Substitutions in an antibody Fv against a Flavobacteriaceae DUF3347 domain-containing protein

The target was a DUF3347 domain-containing protein from Flavobacteriaceae, possibly just one domain of it.

Target sequence: MRKTILTFLFVTCCISMNAQSTIDRATIKSSPDQVAEFCMEDIKLLSENFNQITDKQVKALYNLFEIKYTALSKDLTEKELTDLTNSIKERTKIVLGDDLYIEVSQNQDLFYRITGLAYLAQE

Starting Fv, with heavy (HC) and light (LC) chains each numbered sequentially: VH: QVQLVQSGAEVQKPGASVKVSCKASGYNFREGAMNWVRQATGQGLEWMGWMEDSIDEEGYAQKFQGRVTLTRNTSISTAYMELTSLRSEDTAVYYCATPPLKYGYLRALMGYWGQGTLVTVSS VL: DIQLTQSPSSLSASVGDSVTITCRASQGIGNELAWYQQRPGKVPEVLIYAASNLQSGVPSRFSGSGSGTDFTLTISSLQPEDVATYYCQKYLGTTATFGQGTRLEIK

In silico complex, binder last:
């Protein structure tokens, strides 16, 4: 009974841990060799929510996320972080096109994660 | 570790075209925009345009719009600048340049430079 | 569209002097300005980015300041190897622009 309950809670927690929360900056900075894994997780979340995204668009978004996480693995000032997120946002719009970009932007947690806007929190 | 190696010097006649190559190594070609800058003898630096392989986009200085074409072959990590309808005023050293890896999201911060390619336009 | 005007166009100074080069943008560019050094016969190299951030490996005698439209490069305790042409450059937006350059000589 105790093992079964613990196993069930672990499975439930693993499913719940697939939330769209942003990867912590400290984790990104301490794991610069994991940029590819971070990029693939962003792609996975995006693809799970928007199945109309083409293979060509996925490839371009992966390249963008690689730029994003490479920069985030370094020390950035608040201005540099703002510039990064604006740049990723602009490029994401180009890749997705206007209609799909609007749909993605309405999923606010995912949009904040993939553009890096979540890192512009007031602290 | 990052190197940008350009093709050799060119001599062309007025009205011809020239295509300068820039091979990148020690750098993931999709991590930043490739810029092209020229410098006539004894003159200042003049930005011509950028090409961004990650999302298949380019931008040009208005002065060169219609005469310059920026392309790439990603499989060999090589960027190209083609300038058409050459005039004697186009005699210059042509540079390729790209952002440092931390700043891959900034198109035109030129941290790495090629060695330059002299193009001479004379009859 | 955005023009950068450097001042002076050239200057001559002695080893050990402090020199100042200015760059004025025709419109506000925040702090998205870089300074480049081009020694005679060499390719340009970035010295400063974001108006005031020193690139790795650049001597601390180089410093930058300013924001908006008015920017300054200062070289303290001038050295013989600082003979070069210096360029400001904005990288804000979808295009780039260089200033016309400032030639520094040692007398």
């Amino acid at each position: 009974m105790r093992k079964t309950i613990l196993t069930f809670l672990f499975v439930t927690c693993c499913i719940s841990m697939n939330a769209q929360s942003t990867i912590d900056r400290a984790t990104i900075k301490s794991s610069p060799d994991q940029v590819a894994e971070f990029c693939m997780e962003d792609i996975k979340l995006l693809s799970e929510n928007f199945n109309q995204i083409t293979d060509k668009q996925v490839k371009a978004l992966y390249n963008l996320f690689e730029i994003k996480y490479t920069a985030l693995s370094k020390d950035l000032t608040e201005k540099e972080l703002t510039d990064l997120t604006n740049s990723i946002k602009e490029r994401t719009k180009i890749v997705l096109g206007d209609d799909l970009y609007i749909e993605v932007s309405q999923n606010q947690d995912l949009f904040y994660r993939i553009t890096g806007l979540a890192y512009l929190a007031q602290e | 570790q990052v190197q940008l190696v350009q093709s050799g010097a060119e001599v062309q006649k007025p009205g011809a075209s020239v295509k300068v190559s820039c091979k990148a190594s020690g750098y993931n070609f999709r991590e930043g925009a490739m810029n092209w800058v020229r410098q006539a003898t004894g003159q200042g630096l003049e930005w011509m345009g950028w090409m961004e392989d990650s999302i298949d986009e380019e931008g040009y200085a208005q002065k060169f719009q219609g005469r310059v074409t920026l392309t790439r072959n990603t499989s060999i990590s090589t960027a190209y600048m083609e300038l058409t309808s050459l005039r004697s005023e186009d005699t210059a050293v042509y540079y390729c340049a790209t952002p440092p890896l931390k700043y891959g999201y900034l198109r035109a911060l030129m941290g790495y430079w090629g060695q330059g390619t002299l193009v001479t336009v004379s009859s | 569209d955005i023009q950068l005007t450097q001042s002076p166009s050239s200057l001559s100074a002695s080893v050990g002097d402090s020199v100042t080069i200015t760059c004025r943008a025709s419109q506000g560019i925040g702090n998205e300005l870089a300074w480049y050094q081009q020694r005679p016969g060499k390719v340009p190299e970035v010295l400063i980015y974001a108006a005031s951030n020193l690139q790795s490996g650049v001597p601390s005698r180089f410093s930058g300041s300013g924001s908006g439209t008015d920017f300054t490069l200062t070289i303290s305790s001038l050295q013989p190897e600082d003979v070069a042409t210096y360029y400001c450059q904005k990288y804000l937006g979808t295009t780039a622009t260089f200033g016309q350059g400032t030639r520094l000589e040692i007398k």

All structures and binding effects described here were predicted by computer, and none was measured at the bench.

Candidate 1 carried HC Y105W in CDR-H3, with the starting Fv as the parent sequence. HC Tyr105 lay against Ala71, Asp83, Leu84 and Ser87 of the target, and its backbone hydrogen-bonded to Ser87 and Arg91. The modelled interaction got much weaker. The variant could not be placed reliably on the target, so there were no new contacts to inspect. Tryptophan's fused rings may have been too bulky for a spot where the main chain also had to approach closely. Tyrosine stayed.

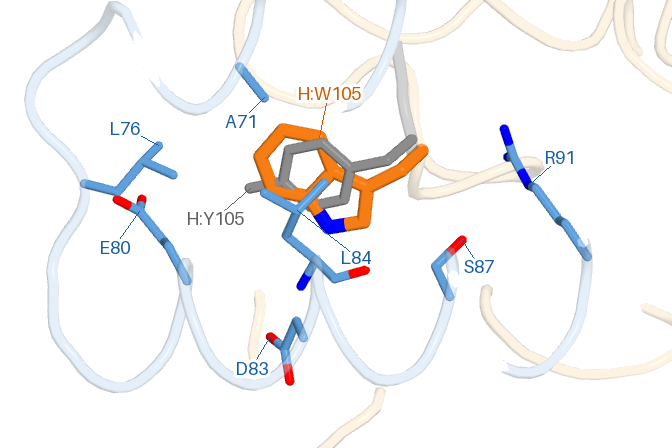
HC Y105W near target Ala71, Asp83, Leu84, Ser87 and Arg91, with the old side chain gray, the new one orange and target residues blue. The close-ups each come from a single predicted structure, whose polar contacts are dashed; the text follows the consensus of the predictions, so the two can differ.

Candidate 2 tried HC S54N in CDR-H2, where the serine's backbone made a hydrogen bond to target Asn63. This was predicted to impair binding severely, and no dependable binding mode emerged. Asparagine has the same backbone groups to offer, so the trouble presumably came from its larger side chain, either through crowding or through a change in loop shape. The parent sequence kept serine.

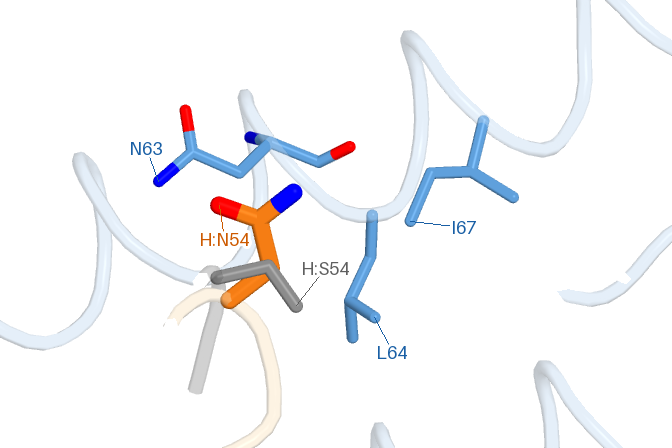
HC S54N laid onto the parent sequence's pose, beside target Asn63, Leu64 and Ile67.

Candidate 3 was HC Y103F in CDR-H3. The tyrosine rested against target Glu80 and hydrogen-bonded to it. The modelled interface improved. Phenylalanine kept the contact with Glu80 without the hydrogen bond. Elsewhere, HC Asn28 settled against target Glu66, while HC Ser54 lost its backbone bond to target Asn63 and HC Ile55 moved off target Val95. The ring apparently mattered more than the hydroxyl, perhaps because an exposed hydrogen bond gains little over the bonds to water that it replaces. This became the parent sequence.

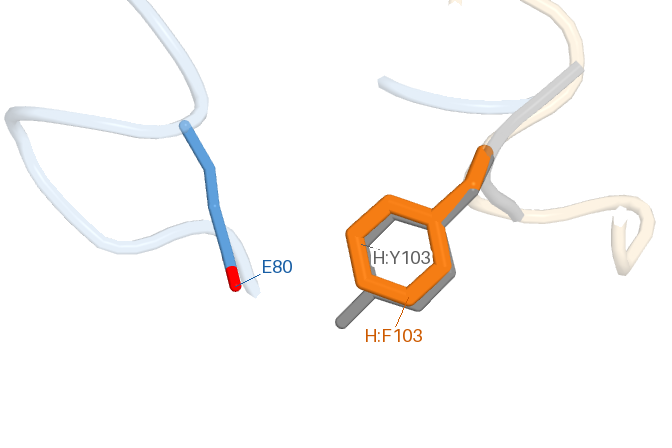
HC Y103F next to target Glu80.

Candidate 4 changed the same position again with HC F103I, replacing the ring that leaned on target Glu80. It was predicted to bind far worse. Isoleucine still touched Glu80, and the HC Ser54 and Ile55 contacts just lost came back, but HC Asn28 parted from target Glu66. Taken with the tyrosine result, this suggested that being hydrophobic was not enough. A flat aromatic ring probably suited the site and the loop better than a short, β-branched side chain. Phenylalanine was retained.

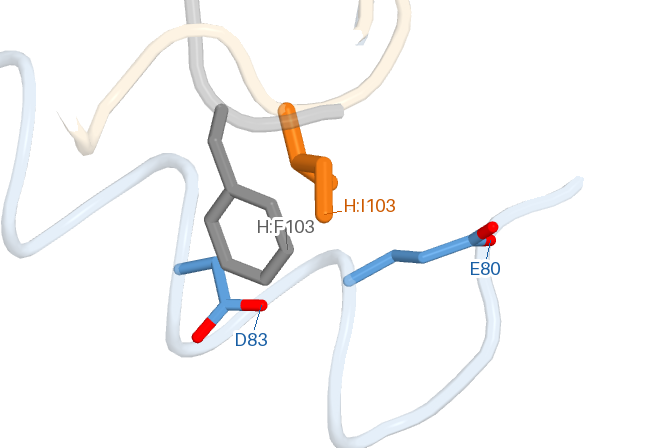
HC F103I near target Glu80 and Asp83, with the parent sequence laid onto the new pose.

Candidate 5 introduced HC I55D in CDR-H2, where isoleucine nestled against Leu64, Arg91 and Ile94 of the target. The substitution was expected to hurt badly, and it left the Fv without a well-defined position. A carboxylate near Arg91 might look attractive, but the other neighbours were hydrophobic. Aspartate would likely give up that packing and pay to shed its water as well. It was not carried forward.

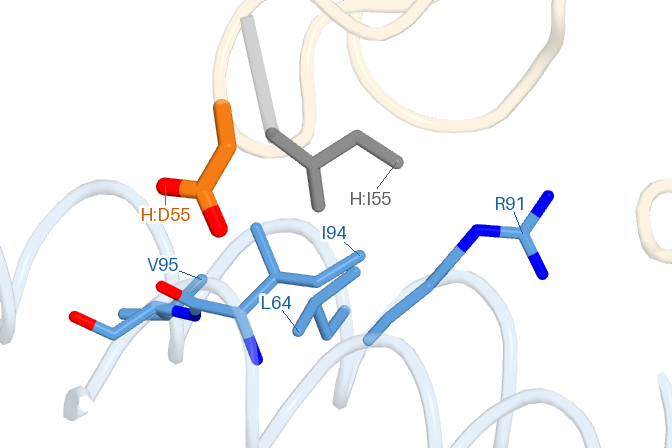
HC I55D placed on the parent sequence's pose, among target Leu64, Arg91, Ile94 and Val95.

Candidate 6, HC E52G, removed a CDR-H2 side chain that lay along target Arg91 and formed a salt bridge with it. The modelled interaction got weaker. Glycine made no lasting contact with the target. HC Glu31 shifted from target Ile67 to a hydrogen bond with Thr70, and LC Tyr49 bonded to target Glu80, while HC Asn28 lost its packing against target Glu66. The new bonds evidently did not make up the difference, and the missing salt bridge was the most likely cost. Glutamate remained.

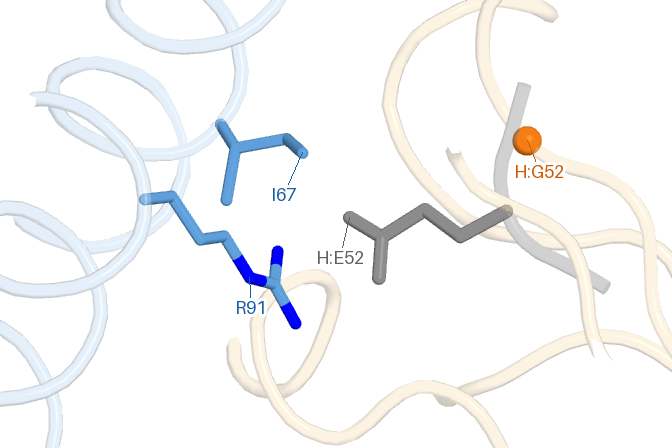
HC E52G with target Ile67 and Arg91.

Candidate 7 had HC E31D in CDR-H1. The glutamate touched target Glu66 and Ile67, which put its negative charge close to that of Glu66. This candidate was predicted to bind better. Aspartate kept both contacts and added a hydrogen bond to target Asn63, although HC Asn28 no longer packed against Glu66. The like charges were still neighbours, so the gain probably came from the shorter side chain placing its carboxylate where Asn63 could bond to it. The substitution joined HC Y103F in the parent sequence.

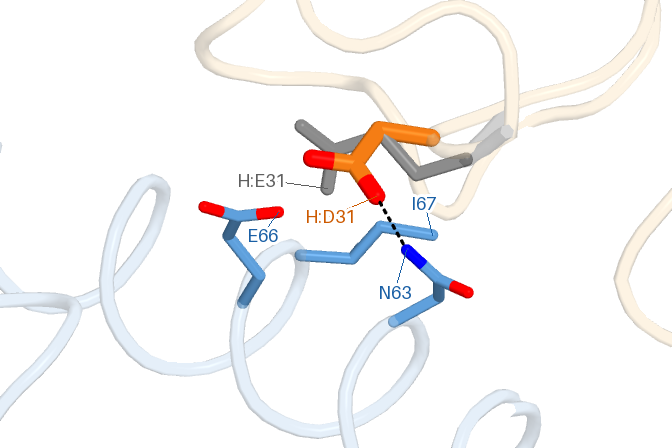
HC E31D beside target Asn63, Glu66 and Ile67.

Candidate 8 tested HC D56E, at a CDR-H2 position where aspartate had no consistent partner on the target. The change was expected to help. Glutamate formed a salt bridge with target Lys56, and the adjacent HC Ile55 regained its contact with target Val95. The charge was unchanged, so the extra methylene seems to have supplied the reach needed to meet the lysine. The parent sequence now held HC Y103F+E31D+D56E.

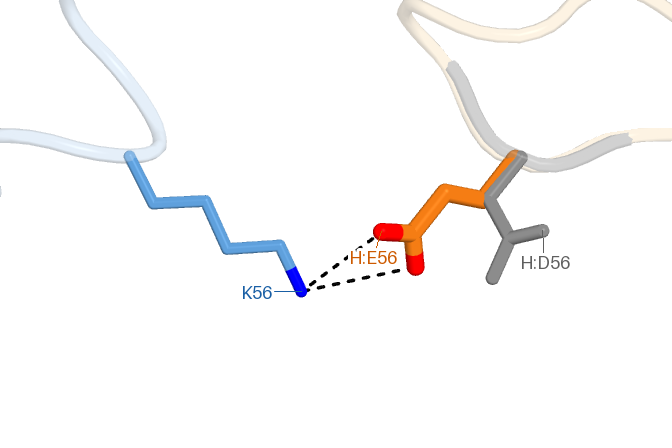
HC D56E and target Lys56.

Candidate 9 made the substitution HC R107I in CDR-H3. The arginine formed a salt bridge with target Glu90 but also sat near the like charge of target Arg91. The modelled interface deteriorated sharply. Isoleucine packed against Arg91, and the Fv shifted on the target. New contacts appeared, including a salt bridge from HC Glu56 to target Lys59 and one between LC Thr94 and target Ile94, but HC Asn28 and Asp31 lost their hydrogen bonds to target Glu66 and Asn63. The Glu90 salt bridge probably helped hold the orientation and was worth more than relief from the repulsion. Arginine was kept.

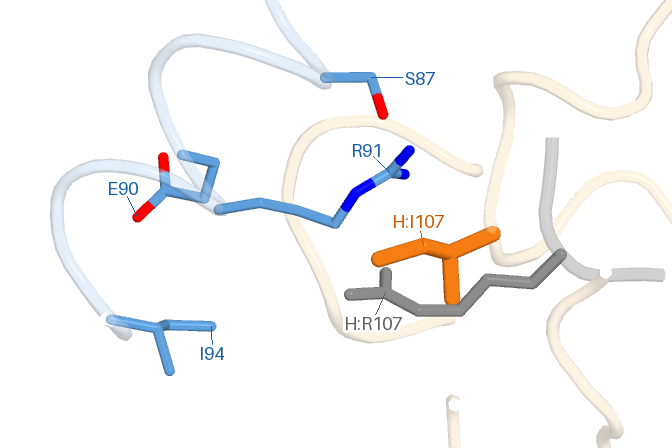
HC R107I near target Ser87, Glu90, Arg91 and Ile94.

Candidate 10 moved to CDR-L3 with LC G93S, replacing a glycine that made no persistent target contact. Binding was predicted to be much worse. The serine's backbone hydrogen-bonded to target Glu90, and LC Tyr49 bonded to target Glu80. Across the interface, however, HC Asp31 lost its hold on target Asn63 and Ile67, and HC Ser54 came away from Asn63. A side chain here may have altered the loop or tilted the Fv, buying light-chain contacts at the expense of more useful heavy-chain ones. The parent sequence was unchanged.

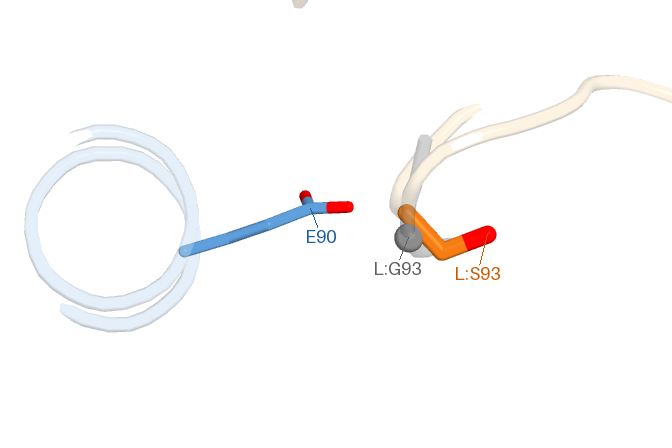
LC G93S by target Glu90, with the parent sequence superposed on the new pose.

Candidate 11 carried HC L106S in CDR-H3, another position with no regular contact to the target. The modelled interaction became far weaker, with no trustworthy arrangement of the complex. Target contacts did not explain this. The leucine sat between HC Tyr105 and Arg107, and may have supported the loop shape that presented them. Leucine stayed in place.

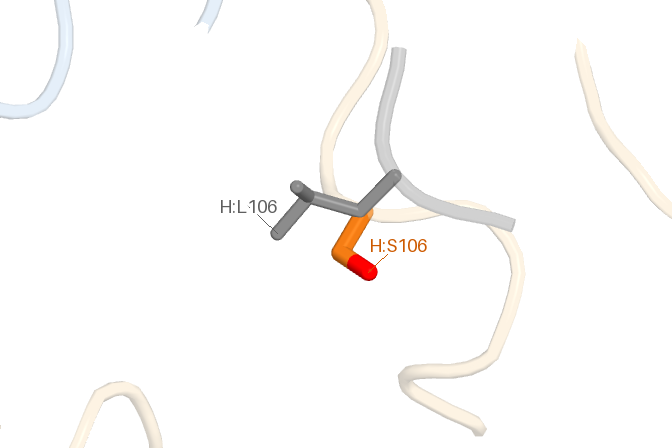
HC L106S laid onto the parent sequence's pose, with no target residue close enough to be drawn.

Candidate 12 used HC E52D, shortening the glutamate that packed and paired with target Arg91. This was predicted to impair binding greatly, and the variant found no convincing fit on the target. Keeping the charge was not sufficient, and the setback was larger than with glycine. One reading is that neither replacement could pair properly with Arg91, while aspartate also left a poorly partnered charge in the interface or disturbed the loop. Glutamate was again retained.

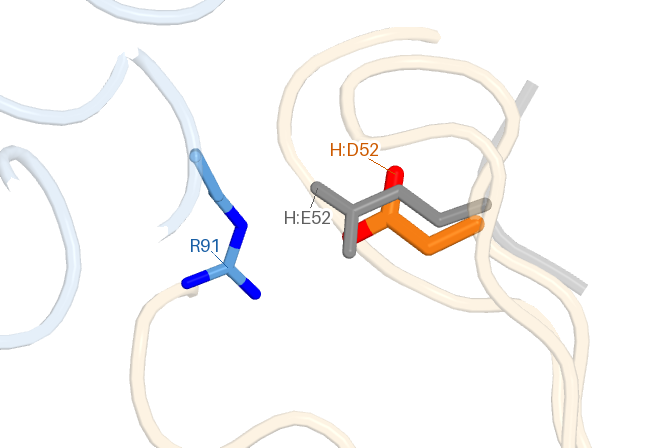
HC E52D near target Arg91, shown on the parent sequence's pose.

Candidate 13 put HC K102P into CDR-H3. The lysine lay against Lys74 and Leu76 in a target loop, hydrogen-bonded to the backbone of Asp75, and formed a salt bridge with Glu80. The modelled interface deteriorated drastically, and where the Fv sat became uncertain. Proline has neither the reach nor the charged amine for those interactions, and its ring restricts the backbone, so lost contacts and a distorted loop could both have contributed. It was dropped.

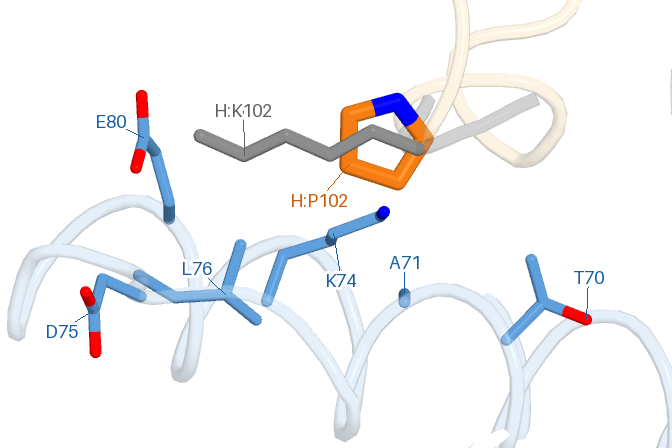
HC K102P with target Thr70, Ala71, Lys74, Asp75, Leu76 and Glu80.

Candidate 14 repeated HC Y105W, now in the parent sequence with HC Y103F+E31D+D56E. The tyrosine still touched target Ala71, Asp83, Leu84 and Ser87, with backbone bonds to Ser87 and Arg91. Once more the variant was predicted to bind far worse. This time its contacts could be read: tryptophan touched the same residues and kept the Arg91 bond, but lost the one to Ser87. LC Tyr49 gained a hydrogen bond to target Glu80, while HC Asp31 lost its bond to target Asn63, and HC Glu52 and Ile55 lost packing against target Arg91 and Ile94, respectively. That pattern fitted the idea of an oversized ring easing the heavy chain out of position. Tyrosine was kept.

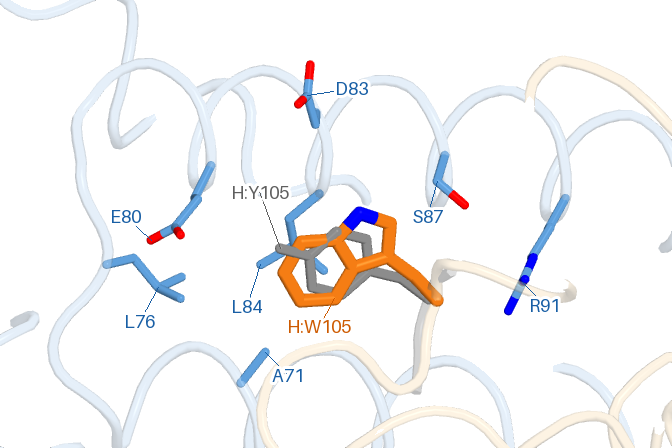
HC Y105W near target Ala71, Leu76, Glu80, Asp83, Leu84, Ser87 and Arg91.

The best design overall was candidate 8, with HC Y103F+E31D+D56E. It was predicted to bind far better than the starting Fv, and its modelled interface was well defined.

Final sequence: VH: QVQLVQSGAEVQKPGASVKVSCKASGYNFRDGAMNWVRQATGQGLEWMGWMEDSIEEEGYAQKFQGRVTLTRNTSISTAYMELTSLRSEDTAVYYCATPPLKFGYLRALMGYWGQGTLVTVSS VL: DIQLTQSPSSLSASVGDSVTITCRASQGIGNELAWYQQRPGKVPEVLIYAASNLQSGVPSRFSGSGSGTDFTLTISSLQPEDVATYYCQKYLGTTATFGQGTRLEIK

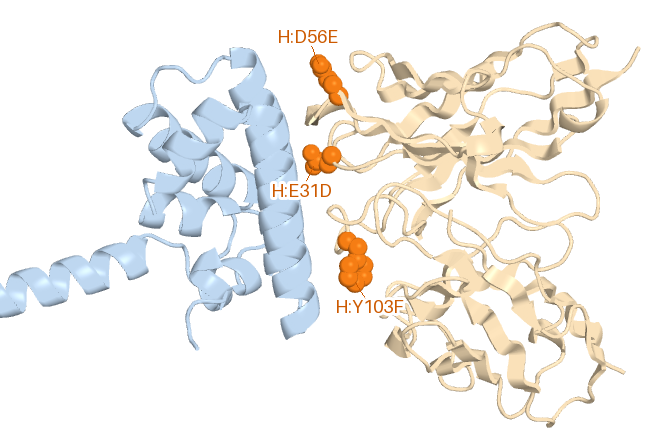
The whole final complex, with the target pale blue, the Fv pale orange and the substituted side chains as orange spheres.

For this largely helical site, the predictions favor an interface carried by the heavy chain. In CDR-H3, they favor lysine at HC 102 for the target's Lys74–Leu76 loop and Glu80, phenylalanine at HC 103 against Glu80, tyrosine at HC 105 against Ala71, Asp83, Leu84 and Ser87, and arginine at HC 107 for Glu90. In CDR-H2, they favor a small residue at HC 54 beside target Asn63, and a hydrophobic one at HC 55 for target Ile94 and Val95. The acidic side chains need the appropriate length: glutamate at HC 52 and 56 to reach target Arg91 and Lys56, but aspartate at HC 31 to bond with target Asn63.

The predictions argue against tryptophan at HC 105, isoleucine in place of the ring at HC 103, a negative charge at HC 55, and giving up the salt bridges at HC 52, 102 or 107. They also favor leaving HC Leu106 and LC Gly93 alone, since a residue can matter to the modelled interface without touching the target.